# Mutating a minibinder against a bacterial response regulator

The target is a DNA-binding response regulator from Flavobacteriia, or possibly one domain of it.

Target sequence: MSSKIKIAIVDDELLFRKSIGFLLREEKNLAVVFDGGNGEDLLKYLGNKGNIRPDIVLLDVRMPVLNGVQTSKILSDKYPDIKIIALSVFDSEKFVEFMVQYGASAYLPKNSAPEKVIHTINQVHTHGVYFEPEILNIIMNMKRAEGSGRTKFSFLDLSDREVEVLHLICMQLSTKEIADQLCISERTVEGHRKKMLHKTKSKNVVGLILWGIKNQVISME

Starting binder: HLTPEERARFRERLREYSGDFLEIFRERARQLAERGDVDPALLALADEAVRALERFLDGESDDFERVRDLMRRLARAVLRFVAREREERARQ

Predicted complex (target, then binder):
Amino acid sequence: MSSKIKIAIVDDELLFRKSIGFLLREEKNLAVVFDGGNGEDLLKYLGNKGNIRPDIVLLDVRMPVLNGVQTSKILSDKYPDIKIIALSVFDSEKFVEFMVQYGASAYLPKNSAPEKVIHTINQVHTHGVYFEPEILNIIMNMKRAEGSGRTKFSFLDLSDREVEVLHLICMQLSTKEIADQLCISERTVEGHRKKMLHKTKSKNVVGLILWGIKNQVISME
Amino acid sequence: HLTPEERARFRERLREYSGDFLEIFRERARQLAERGDVDPALLALADEAVRALERFLDGESDDFERVRDLMRRLARAVLRFVAREREERARQ
């Protein structure tokens, strides 16, 4: 586990890809294993078993060939272990909803400072997700309109321990931090997470967080 | 002060990304400068970085830290420039 975090960059702007790639390669804990202009090229790269699989994809939402929303959906379906950091000019709550719904673990404006991008990469790698408060507020406001009341969750039989783990996941703690806080093993935390994914019919931790917010199991207050 | 191994890795990264990146940036910047749409300070930084890089790769200079600093500053400035252009296109 001492290896570098493997990054793929997908953006149709060559100047962006080369500039951010240069700065990311300056970080000793990061390695850029792919950069390409569209999602189709990324998917071809991933389909070749000889290629190094990235841990995280920096993904432009508004690409011309296979747009970022479509690419994110395919990655979530076929490669659920690959984390997605969406990059976009923030111009629509609809894009935030779609990218998060289709598996984005973070959502950043493209004018973010390189230090913010690097920070987000490290946070996503460690915690599985990283959403700044502005983005979380958008997500919470959209889900609040769909329902209310904690009583609906008694039908799904989440255990008290599973609810505790879910709260800590939503506070963006890592598996290790959750294990330490609850005084249980990391393996046990992962077991709880797998059970919750099954019970809620969620594909990944982002889906589990959205489920918890939508069903008001958790409050982000 | 960098180790010889760190210098070699930096030189290899510079070779991988210098040709196409600089050519595309120069062409885009030239077009925008004709319209008055690019900050002259960015153009000056790019010219300085290109000259330092060429002397370094040709072996005429061994000032590794200057090239590294200039390339970092250029990469950051280009990121801001590209982000601004995309914001303007999105508002159309």

Every structure and binding outcome here comes from computation rather than experiment.

## Round 1: R76→Q, L79→F, V82→A

Do R76→Q, L79→F and V82→A, all on the binder's helix 3, make a better binder than the starting design? No, the prediction is a poorer one.

Glutamine 76 still rests against target L23 but cannot keep arginine's salt bridge to target E115, which binder R80 takes up. Phenylalanine 79 keeps target F16 and I20 while trading S19 for A113 and P114, and alanine 82 trades target E13 for F16. Binder R28 and R72 also lose their salt bridges. No single mutation can be blamed, and the start remains the running best.

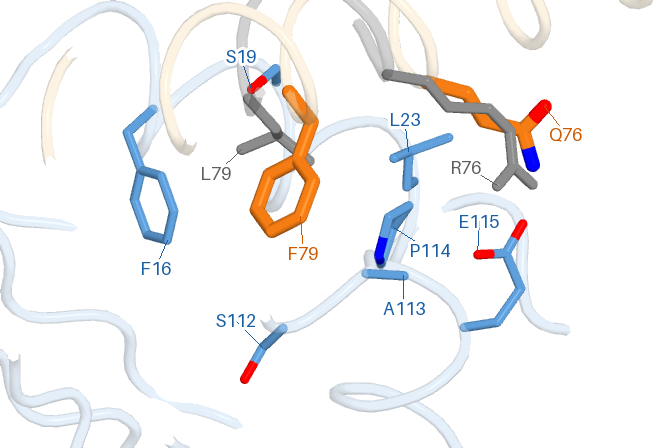
L79→F and R76→Q, with old side chains gray, new ones orange, and target residues including F16, L23, P114 and E115 blue. These views use one predicted model apiece and draw its polar contacts as dashes; the text counts only contacts that most of the models share.

## Round 2: R68→Y

With R68→Y on helix 3, would the binder hold the target more firmly? No, its modelled grip is less firm.

Arginine forms a salt bridge with target E26. Tyrosine lies against that glutamate and hydrogen-bonds to it, but carries no charge, which suggests that E26 is better served by a positive partner. Farther along, binder V82 loses touch with target L15.

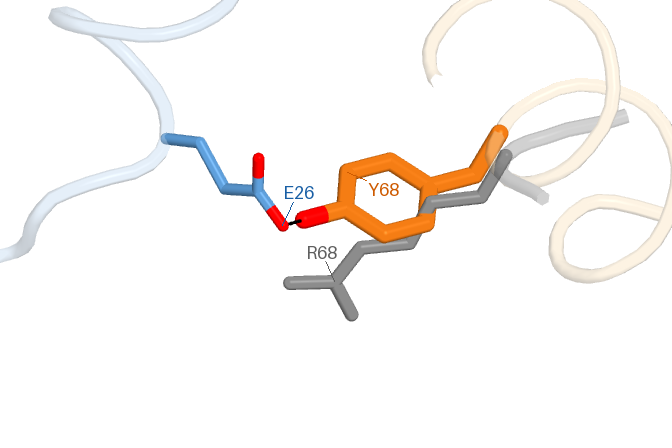
R68→Y beside target E26.

## Round 3: F21→V

Does F21→V, on helix 1, improve the fit at the interface? Yes, predicted binding improves.

Phenylalanine sits against target L15, whereas the smaller valine meets target L14 and K18. Binder Y17 gains packing and a hydrogen bond with target S19, though binder I24 leaves target L14. Perhaps removing the bulky ring lets the helix settle more comfortably. This design becomes the running best.

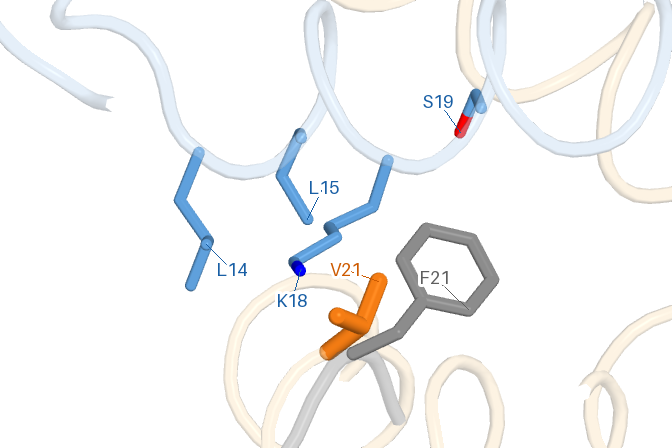
F21→V among target L14, L15, K18 and S19.

## Round 4: I24→L, F25→Y, V82→T

Taken together, do I24→L and F25→Y on helix 1 and V82→T on helix 3 raise affinity, reduce it or leave it alone? They reduce the computed affinity.

Positions 24 and 25 both stay on target L15, and the tyrosine adds hydrogen bonds to target S19, although binder Y17 loses its own bond there. Threonine 82 only grazes target E13, where valine packed against E13 and L15. Threonine is about valine's size, so its polarity may be the trouble, but this round cannot isolate it.

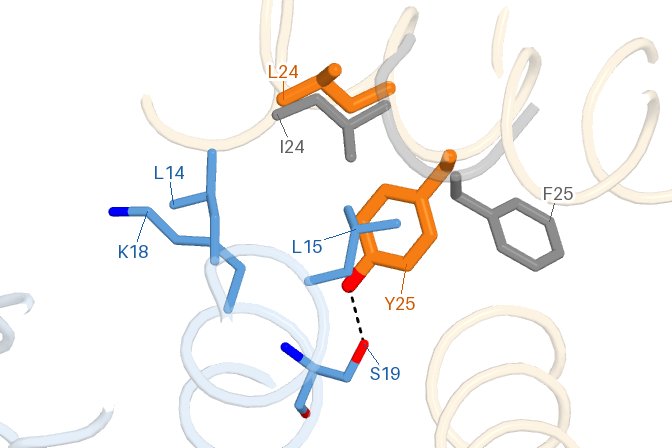
F25→Y and I24→L near target L14, L15, K18 and S19, with the old binder laid onto the new pose.

## Round 5: F25→D, R68→M, R72→Q

Do F25→D on helix 1, with R68→M and R72→Q on helix 3, give better affinity than the running best has? No, the expected affinity is far poorer.

The variant cannot be placed reliably on the target, so only the old contacts can guide us. Binder F25 covered target L15, a greasy partner ill suited to aspartate. Both arginines paired with target E26, and their replacements are neutral. Any of these changes could contribute.

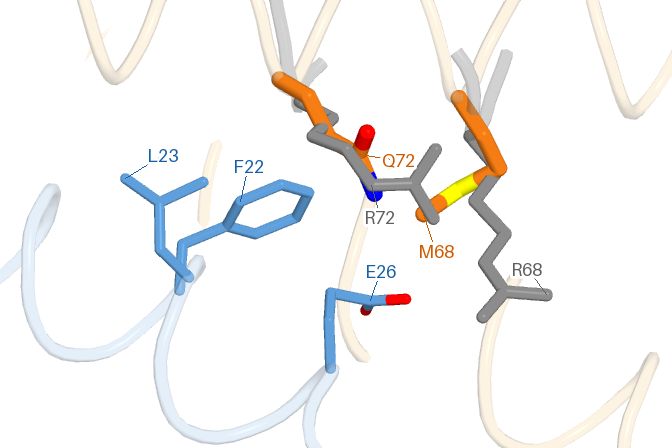
R72→Q and R68→M near target F22, L23 and E26.

## Round 6: R7→L, A75→M, E88→R

Is the version with R7→L on helix 1, plus A75→M and E88→R on helix 3, a better binder than the running best? Yes, it is predicted to be better.

Alanine 75 touches target S19 and L23, and the longer, flexible methionine also reaches target F22. Meanwhile binder F10 leaves that ring, and binder Y17 shifts its hydrogen bond from target S19 to the backbone of target K18. Positions 7 and 88 have no lasting contact before or after, so the added hydrophobic packing is a plausible explanation, though methionine is not tested alone. All three mutations are carried forward.

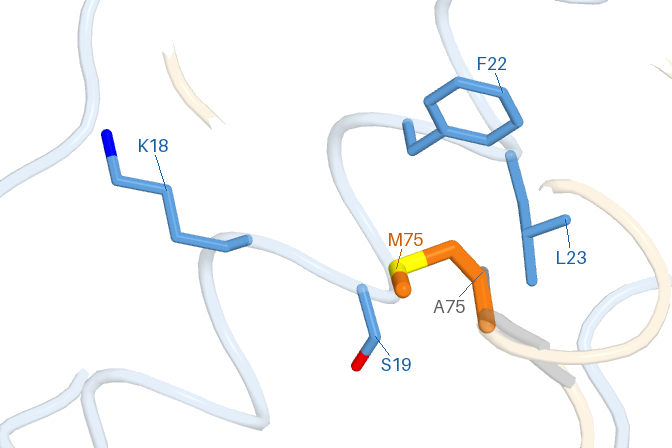
A75→M beside target K18, S19, F22 and L23.

## Round 7: V21→F, M75→A, R86→E

Would the reversions V21→F and M75→A, joined by R86→E on helix 3, tighten the binder's hold? No, the modelled hold loosens.

Phenylalanine 21 regains target L15, while alanine 75 loses target F22. Arginine 86 lay against target V89, close to the similarly charged K110. Glutamate forms a salt bridge with that lysine but approaches the target's acidic D11 and E13, apparently exchanging one repulsion for another. The reversions could also account for the decline.

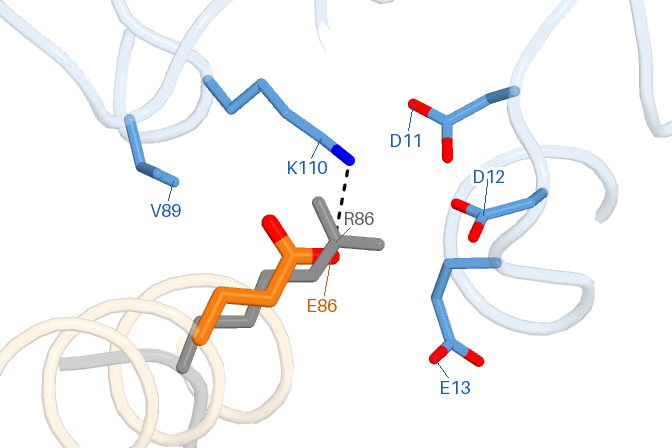
R86→E among target D11, D12, E13, V89 and K110.

## Round 8: I24→A

Does I24→A, on helix 1, make the surfaces more complementary? No, computed binding worsens.

Isoleucine presses against target L15, while alanine only brushes target L14 and L15. With no other contacts changing, the likely cost is lost hydrophobic burial.

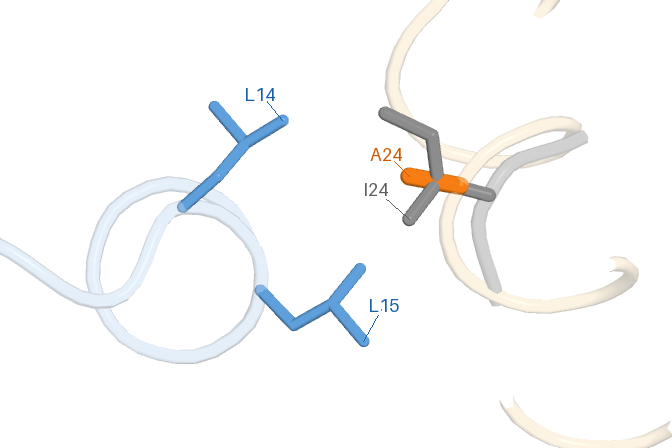
I24→A beside target L14 and L15.

## Round 9: E16→F

Is E16→F, on helix 1, affinity-enhancing, affinity-reducing or neutral? It is predicted to be strongly affinity-reducing.

The binder's glutamate forms a salt bridge with target K18. Phenylalanine can lie along the lysine but cannot balance its charge. Losing that pairing probably matters, and new packing by binder R72 and R86 does not make up the difference.

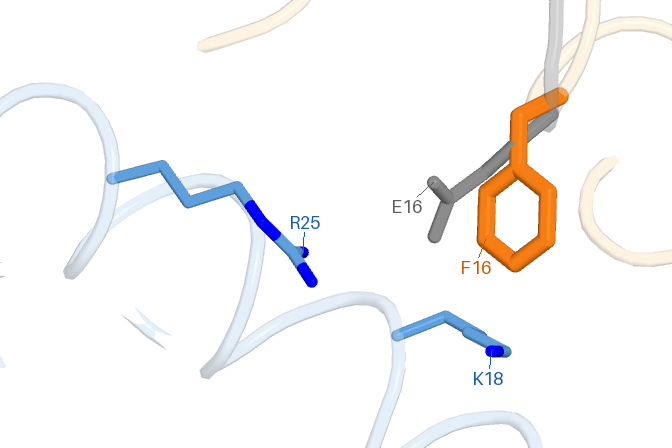
E16→F near target K18 and R25.

## Round 10: Q31→E, E87→A, A90→L

Does affinity rise above the running best's with Q31→E on helix 1 and E87→A and A90→L on helix 3? No, expected affinity falls.

Position 31 has no persistent partner in either form, and alanine 87 gives up a faint contact with target N111. Leucine 90 reaches target V89, and binder R86 gains a salt bridge to target D60. These mostly favorable-looking changes do not explain the result.

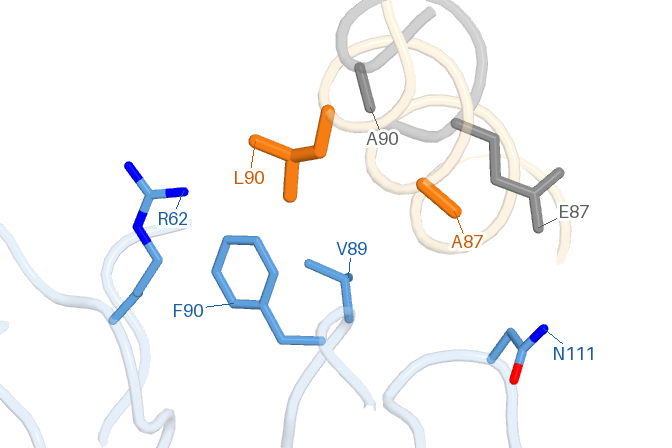
A90→L and E87→A near target R62, V89, F90 and N111.

## Round 11: A83→S

Does A83→S, on helix 3, produce a better binder than the running best? No, the predictions put them on par.

Serine keeps alanine's contact with target N111 and adds a hydrogen bond to the backbone of target K110, while binder R86 slips off target V89. The new bond may merely repay the cost of taking a hydroxyl out of water. Alanine stays.

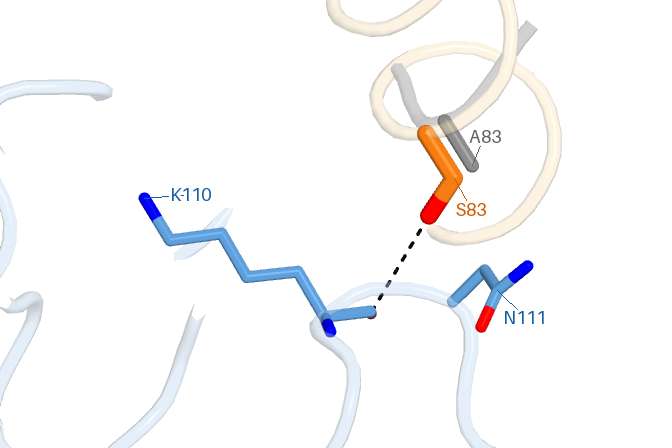
A83→S beside target K110 and N111.

## Round 12: V82→N

If helix 3 carried V82→N, would the binder hold on more firmly? No, it is predicted to hold far less firmly.

Valine nestles against target E13 and L15. With asparagine, no dependable bound arrangement emerges, so there are no new contacts to read. A polar amide is presumably a poor match for the target's leucine.

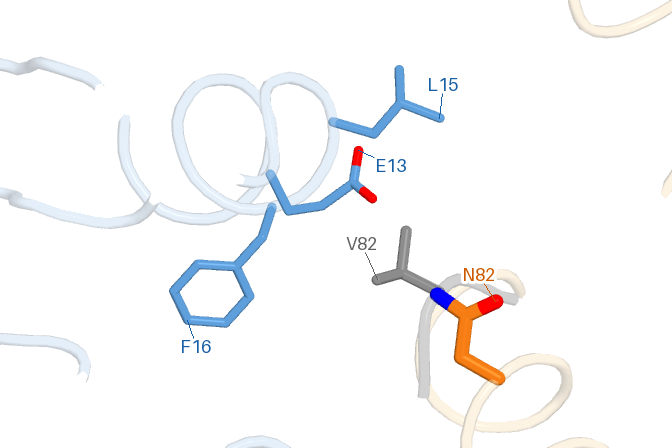
V82→N near target E13, L15 and F16, with the variant laid onto the earlier design's pose.

## Round 13: V82→Q

Does V82→Q, at the same position, improve complementarity? No, modelled binding becomes much worse.

Glutamine offers the same amide on a longer arm, and again the binder's placement is uncertain. Together, these substitutions suggest that the spot beside target E13 and L15 prefers a compact, nonpolar side chain.

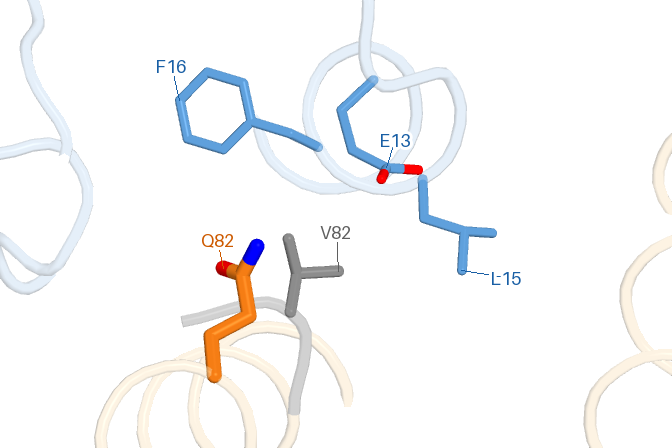
V82→Q near target E13, L15 and F16, with the variant laid onto the earlier design's pose.

## Round 14: Y17→E

How would you classify Y17→E, on helix 1: a gain in affinity, a loss or neither? It is a large predicted loss.

Tyrosine lies against target K18 and F22 and hydrogen-bonds to their backbone. Glutamate abandons these contacts for a salt bridge with target R25. Binder R13 also stops packing against that arginine, and binder E16 loses its bridge to target K18. The new charge pair seems a poor substitute for this network.

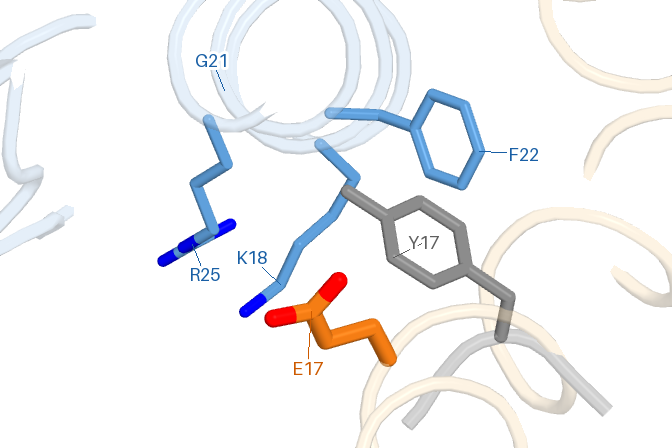
Y17→E among target K18, G21, F22 and R25.

## Round 15: M75→A, E85→V, R86→E

Do M75→A, E85→V and R86→E, all on helix 3, give better affinity than the running best has? No, computed affinity is poorer.

Position 85 makes no consistent contact either way. Alanine 75 again falls short of target F22, and glutamate 86 again pairs with target K110 while sitting near D11 and E13. Binder E16 also loses its bridge to target K18. Valine 21 is retained this time, so a decline can occur without that reversion.

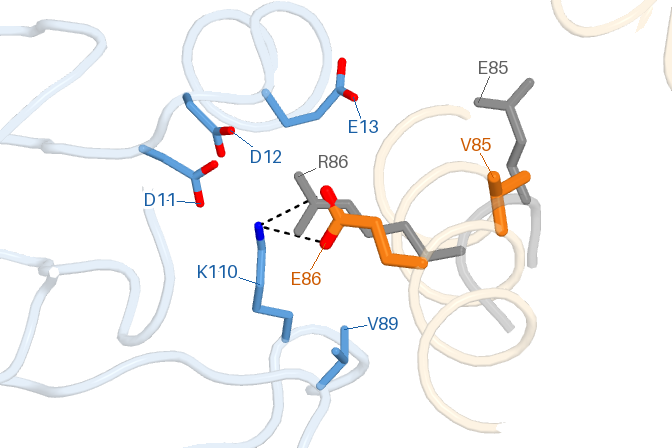
R86→E and E85→V with target D11, D12, E13, V89 and K110.

## Round 16: I24→A, M75→A, R86→E

Would I24→A on helix 1, combined with M75→A and R86→E on helix 3, give a firmer grip? No, a weaker one is expected.

Glutamate 86 now bridges to target R62 as well as K110, though it remains near target E13. Alanine 24 scarcely reaches target L15, and alanine 75 loses target F22. Lost packing may outweigh the salt bridges, but R86→E always comes with M75→A, so its own effect is unknown.

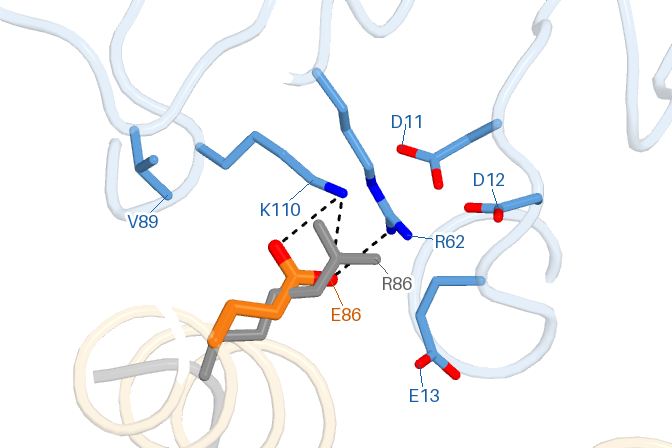
R86→E among target D11, D12, E13, R62, V89 and K110.

## What this target wants from a binder

The overall best is the design from round 6, carrying R7→L, F21→V, A75→M and E88→R. It is predicted to bind far better than the start, with a confidently modelled interface.

Final binder: HLTPEELARFRERLREYSGDVLEIFRERARQLAERGDVDPALLALADEAVRALERFLDGESDDFERVRDLMRRLMRAVLRFVARERERRARQ

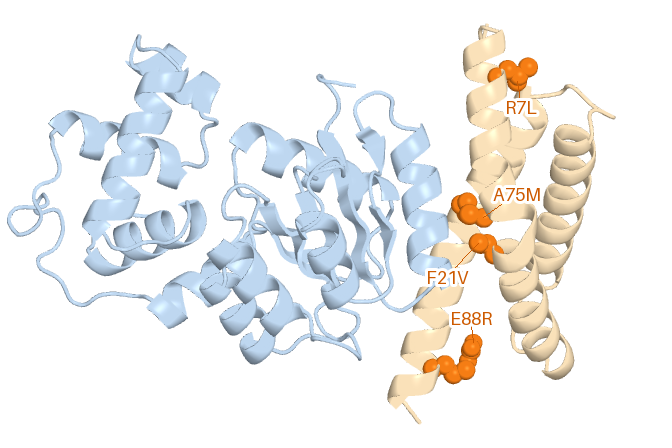
The whole final complex, with the target pale blue, the binder pale orange and side chains that differ from the start as orange spheres.

The predictions favor nonpolar cover from binder helices 1 and 3 along the target helix bearing L15, F22 and L23. Binder I24, F25 and V82 gather around target L15, while binder L79 meets target F16 and I20. Single mutations support isoleucine's bulk at 24, a compact hydrophobe at 82, valine over phenylalanine at 21, and a tyrosine at 17 that both packs and hydrogen-bonds. Methionine at 75, reaching target F22, is supported only in combination.

Around this core, the predictions favor opposite charges, most clearly binder E16 with target K18 and binder R68 with target E26. Binder R28 and R76 likewise pair with target E13 and E115.

They argue against putting amides at 82, trimming 24 to alanine, replacing Y17 with an acid, or exchanging the charges at 16 and 68 for aromatic rings. A new hydrogen bond or salt bridge does not guarantee better predicted binding, so weigh it against the contacts it displaces.